# Substitutions in a nanobody against an RNA helicase

The target was an RNA helicase from Pseudomonadota, or possibly one domain of it.

Target sequence: MNELDTVVDWMLIRLNQDTCLYQDDVIDYLIKANLEHLTAENAEGNQVLRDKVLAVFKQKTLDDVVWVQRGLYWRFRVLEDEPSRMARW

Starting nanobody, numbered sequentially: EVQLVESGGGLVQPGGSLTLSCAASGSTVTFILMAWYRQAPGKKRELVAGILLSGYPFYMDSVKGRFTISRDNAKNSVYLQMNSLRAEDTAVYYCAATASSRRPKKYWGQGTLVTVSS

Predicted structure:
């Protein structure tokens, strides 16, 4: 199992455990696991996940998980969500 | 009310195999996530494997390559194929299902005992 699959499996285990998954918690995990090369700096200078991690996460979760922009976390999709992987709340 | 019923537990020798099954009933049609947890005596309940509505499975490290989770969405059922069983796999195994909502509720089965002993 490659490192991207390992990281995404960790993300899903954590999401299942907490019903939400904060990007900052994923970043902390990556740093502690010596996987900081899977992070990057965005235009605001904040540490975020690299696109390749996000792409694998999207590929594996499809429409079951949404990104909540205002809280900077992922949660499971609900019936009320727009047909998008993006949600405001 | 949603009810989860596990079956398939039992006594098996190390290296053996078992298949656990769990069926959900009630007014709920499907769940965003179904999972298996286990609890050994004196230990906290821990996730073993989960599977999303879309069919993507995920596993704890110690069972990867040995256990396979699957689900049948038409039957609201989830299965755990356990191969190459070890003594440390001995536990009560619980089925869990997570309903889609803004405050997701996790439903639990009553548990089925798996004993791995020679």

All structures and binding outcomes here were predicted computationally, not measured.

## Tyrosine in place of Leu52

Tyrosine in place of Leu52, in CDR2, was predicted to make a far looser binder than its parent, the starting nanobody. Leucine had rested against the target's Thr61 and Asp64. The variant had no reliable pose, so crowding by the ring was only a guess.

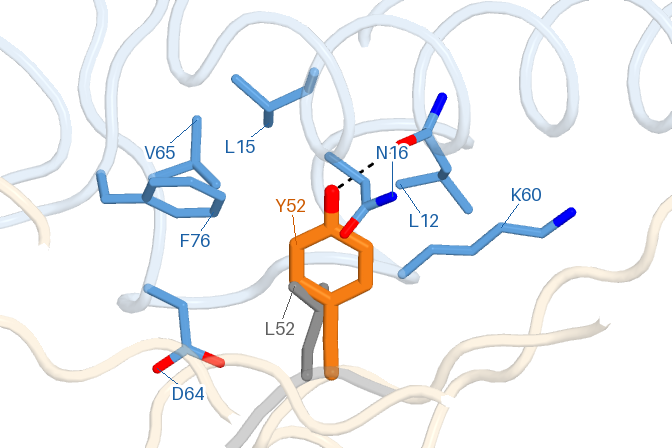
Binder Leu52 (gray) and its replacement tyrosine (orange), with target residues including Lys60, Asp64 and Phe76 (blue). Throughout, dashed lines are the polar contacts of just the one model drawn; a bond that most other predictions lack is treated as absent in the text.

## Aspartate in place of Ser101

Per the model, binding moved downward with aspartate in place of Ser101, in CDR3. Serine had only grazed target Val78, whereas aspartate made a backbone-to-backbone hydrogen bond with target Leu79. Next door, binder Arg102 escaped the like charge of target Arg75 but lost its hydrogen bond to target Trp89, suggesting a costly loop rearrangement.

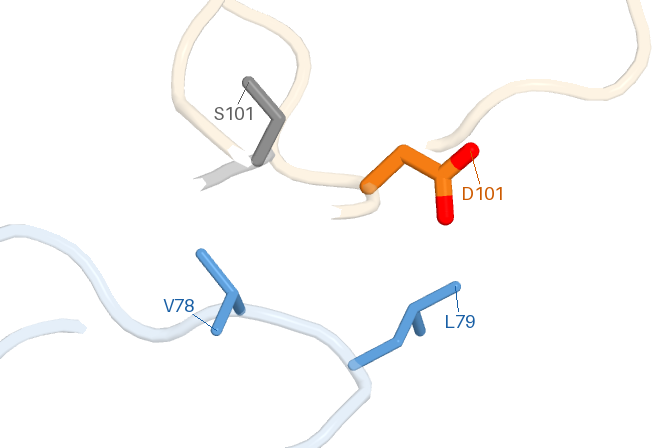
Aspartate in place of Ser101, with target Val78 and Leu79.

## Serine in place of Leu52

With serine in place of Leu52, the parent was expected to remain much the better binder. The model could not place this variant with confidence. A small polar side chain plausibly failed to replace leucine's packing.

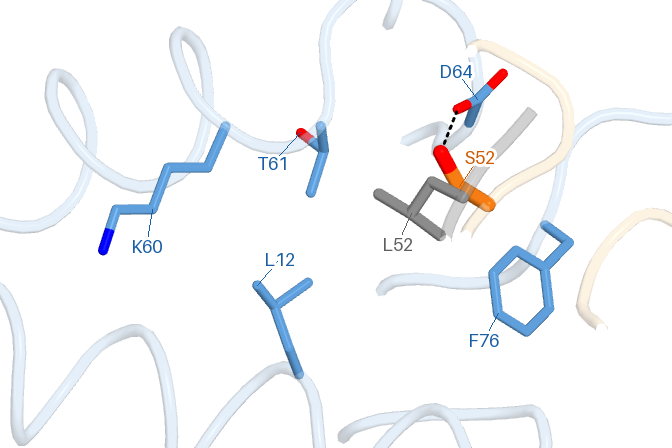
Serine in place of Leu52, with target Thr61, Asp64 and Phe76.

## Glutamate in place of Arg102

Glutamate in place of Arg102 appeared detrimental to predicted binding. This CDR3 arginine sat near target Arg75, so reversing its charge might have relieved repulsion. But it also leaned on target Val78 and hydrogen-bonded to the backbone of target Trp89. Those contacts may have mattered more, though no dependable pose emerged.

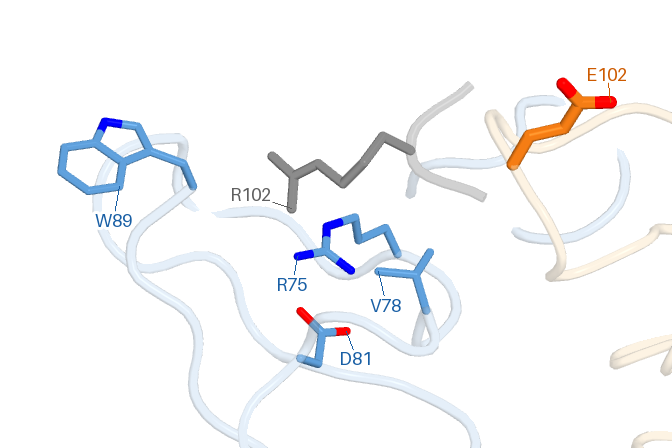
Glutamate in place of Arg102, laid onto the parent's pose, with target Arg75, Val78, Asp81 and Trp89.

## Histidine in place of Leu52

For histidine in place of Leu52, the model expected binding to fall sharply. Again the pose was uncertain. Together with tyrosine and serine, this suggested that the site needed leucine's shape, its nonpolar character, or both.

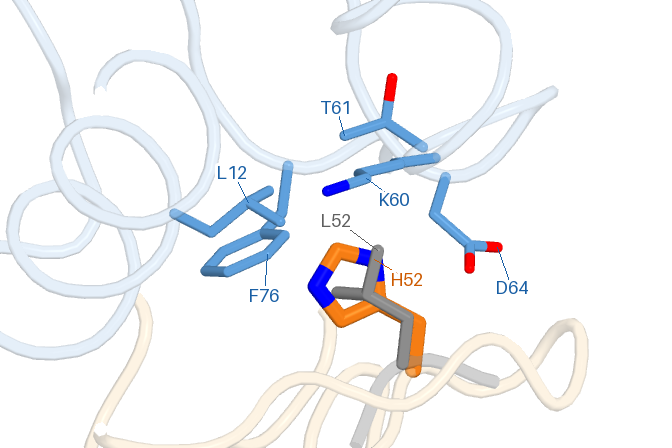
Histidine in place of Leu52, with target Thr61, Asp64 and Phe76.

## Tryptophan in place of Tyr56

Tryptophan in place of Tyr56, in CDR2, gave a looser predicted binder. Tyrosine had hydrogen-bonded to target Asp9 and Lys60 while lying against Leu12 and Lys60. Tryptophan kept only the Lys60 packing, probably because its bulkier ring lacks tyrosine's hydroxyl.

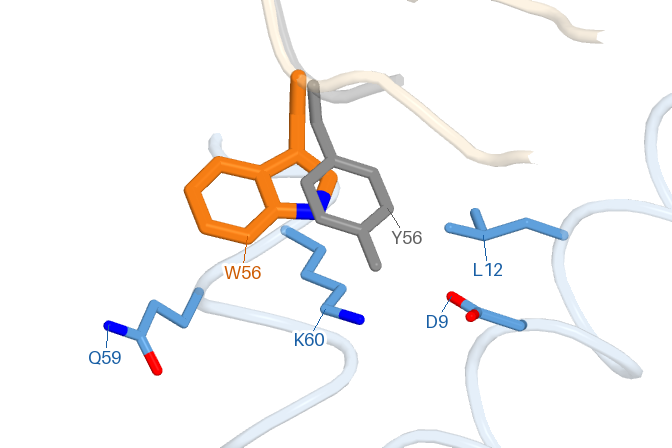
Tryptophan in place of Tyr56, with target Asp9, Leu12 and Lys60.

## Tryptophan in place of Ser100

With tryptophan in place of Ser100, in CDR3, the parent stayed the better binder in the model. Serine had merely brushed target Arg77 and Val78. Tryptophan covered both, plus Leu79, and hydrogen-bonded to the Arg77 backbone. However, binder Arg102 lost its bond to target Trp89, hinting that the rigid ring disturbed the loop.

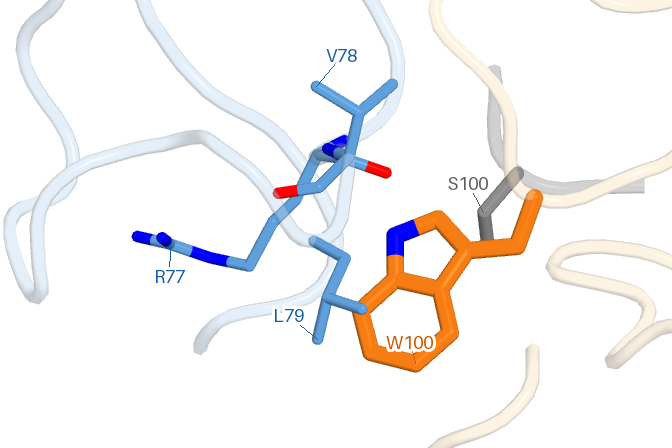
Tryptophan in place of Ser100, with target Arg77, Val78 and Leu79.

## Methionine in place of Ser100

Methionine in place of Ser100 appeared beneficial to predicted binding. It turned serine's glancing touch into packing along target Arg77, Val78 and Leu79, its flexible, nonpolar chain presumably adapting to that surface. This variant became the parent.

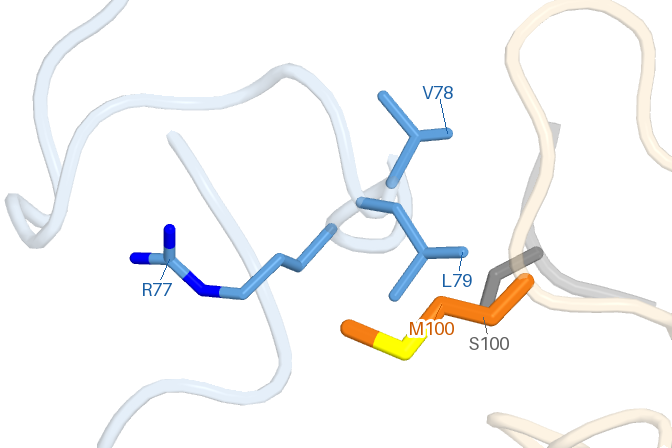
Methionine in place of Ser100, with target Arg77, Val78 and Leu79.

## Arginine in place of Lys106

For arginine in place of Lys106, in CDR3, the model expected binding to rise. Lysine had hydrogen-bonded to target Asn16. Arginine did so too and also reached that residue's backbone, likely because its broad guanidinium group donates in several directions. The substitution was carried forward.

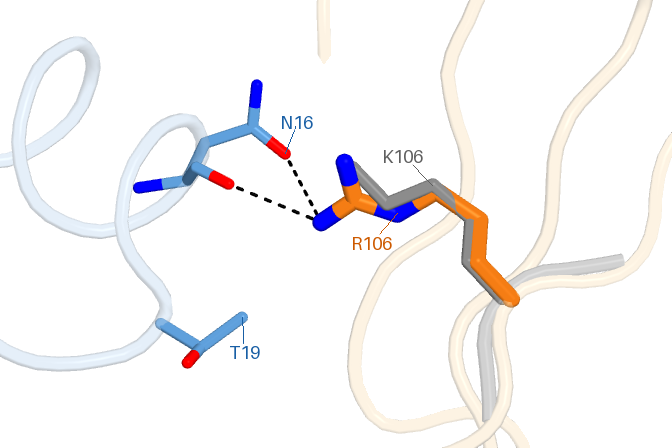
Arginine in place of Lys106, with target Asn16 and Thr19.

## Tryptophan in place of Arg103

Tryptophan in place of Arg103, in CDR3, made predicted binding neither appreciably tighter nor looser. Neither side chain consistently touched the target, and the parent kept arginine.

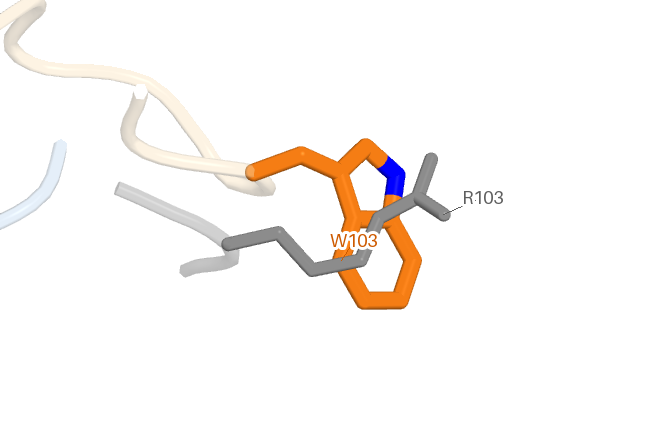
Tryptophan in place of Arg103, with no target residue near enough to draw.

## Tyrosine in place of Phe58

Per the model, binding moved downward with tyrosine in place of Phe58, in CDR2. Both rings sat against target Leu12, Ile13 and Asn16. Tyrosine added a hydrogen bond to Asn16, but binder Arg106 lost its bond to that side chain, suggesting competition for the same partner.

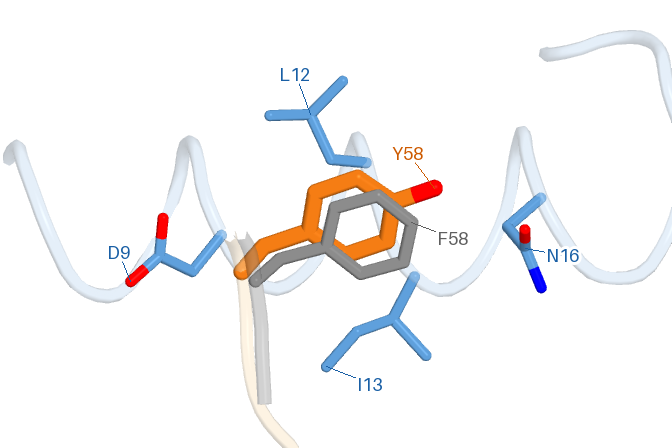
Tyrosine in place of Phe58, with target Leu12, Ile13 and Asn16.

## Tyrosine in place of Met100

With tyrosine in place of Met100, the parent was expected to bind better. The ring covered the same target residues, Arg77 through Leu79. Other contacts appeared, including a backbone bond between binder Ser101 and target Leu79, while binder Met60 left target Ile13. These shifts did not clearly explain the decline.

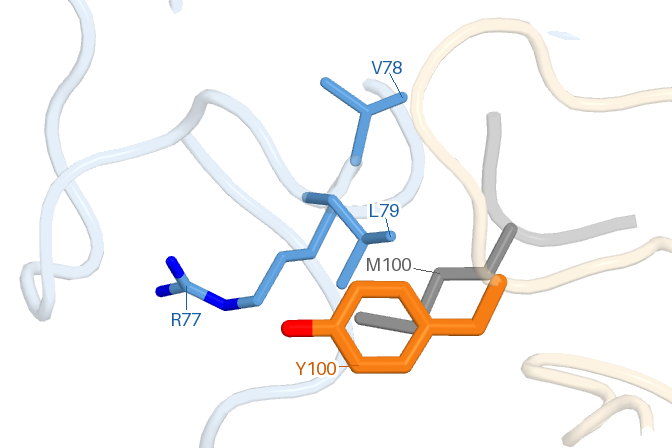
Tyrosine in place of Met100, with target Arg77, Val78 and Leu79.

## Arginine in place of Ser54

Arginine in place of Ser54, in CDR2, appeared beneficial to computed binding. It kept the backbone hydrogen bond to target Asp64 and traded serine's side-chain bond for packing.

The backbones of binder Leu53 and Gly55 now bonded to Asp64 too. Binder Tyr56 exchanged its earlier hydrogen bond with target Lys60 for a backbone-to-backbone one and left target Leu12, while binder Met60 left target Ile13. No salt bridge appeared, so the gain plausibly came from a better-seated loop. This variant became the parent.

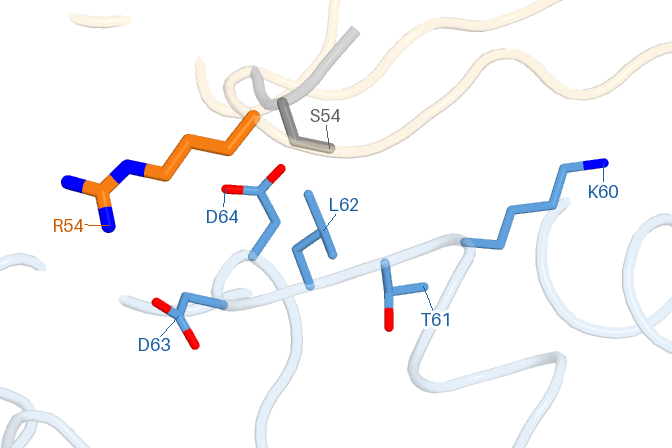
Arginine in place of Ser54, with target Lys60 through Asp64.

## Valine in place of Ile32

For valine in place of Ile32, in CDR1, the model expected binding to fall steeply. Valine still touched target Asp64 and Phe76, and binder Arg54 gained contact with target Leu62. Yet binder Tyr56, Pro57 and Lys64 lost contacts with target Leu62, Lys60 and Asp9, respectively. Removing a single carbon may have shifted how the nanobody sat.

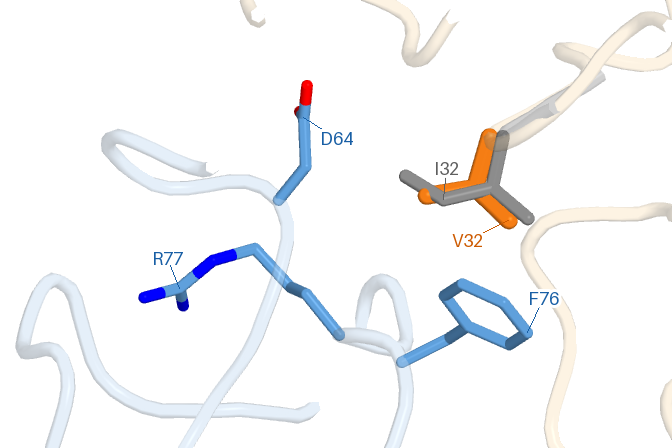
Valine in place of Ile32, with target Asp64, Phe76 and Arg77.

## Isoleucine in place of Val29

Isoleucine in place of Val29, in CDR1, gave a binder predicted to be about as tight as the parent. Neither residue made lasting contact with the target, and valine stayed.

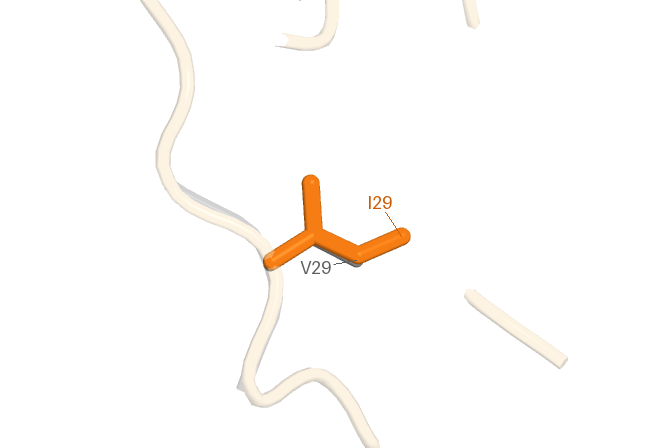
Isoleucine in place of Val29, with no target residue near enough to draw.

## Asparagine in place of Leu33

Per the model, binding moved downward with asparagine in place of Leu33, in CDR1. Leucine had nestled against target Asn16 and Phe76. Asparagine kept the Phe76 contact and hydrogen-bonded to Asn16, but binder Arg106 lost its bond to that side chain, again suggesting competition.

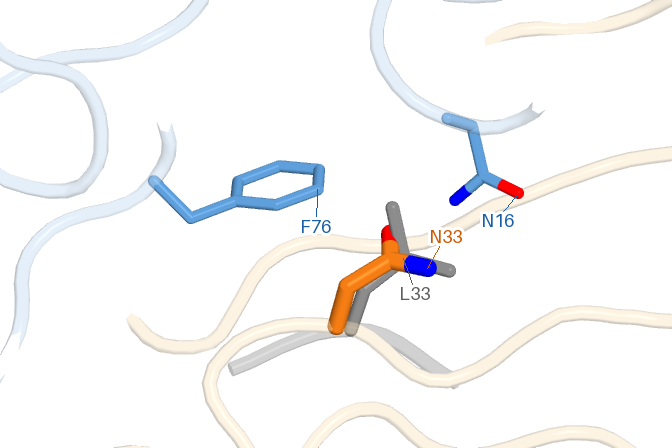
Asparagine in place of Leu33, with target Asn16 and Phe76.

## The resulting design

The best design carried Met100, Arg106 and Arg54, and was predicted to bind far better than the start, with a confidently modelled interface.

Final sequence: EVQLVESGGGLVQPGGSLTLSCAASGSTVTFILMAWYRQAPGKKRELVAGILLRGYPFYMDSVKGRFTISRDNAKNSVYLQMNSLRAEDTAVYYCAATAMSRRPKRYWGQGTLVTVSS

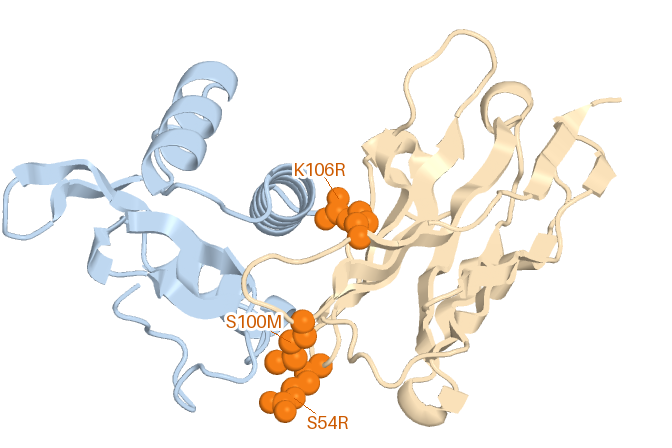
The final complex, with the target pale blue, the binder pale orange and the changed side chains as orange spheres.

## What this target wants from a binder

Against target Asp64 and Phe76, the predictions favored the branched nonpolar side chains of binder Ile32 and Leu52, where every replacement tried was very costly. Nearby, they favored binder Arg54 and Tyr56, with the CDR2 backbone hydrogen-bonded to target Asp64 and Lys60.

Around target Asn16, they preferred binder Arg106 as a hydrogen-bond donor, with nonpolar Leu33 and Phe58 supplying packing. Along target Arg77 to Leu79, flexible methionine at binder position 100 did best.

The predictions argued against aromatic rings at binder position 100, acidic residues at 101 or 102, and extra polar groups competing for target Asn16. Substitutions at binder positions 29 and 103, which lacked steady contact, changed little.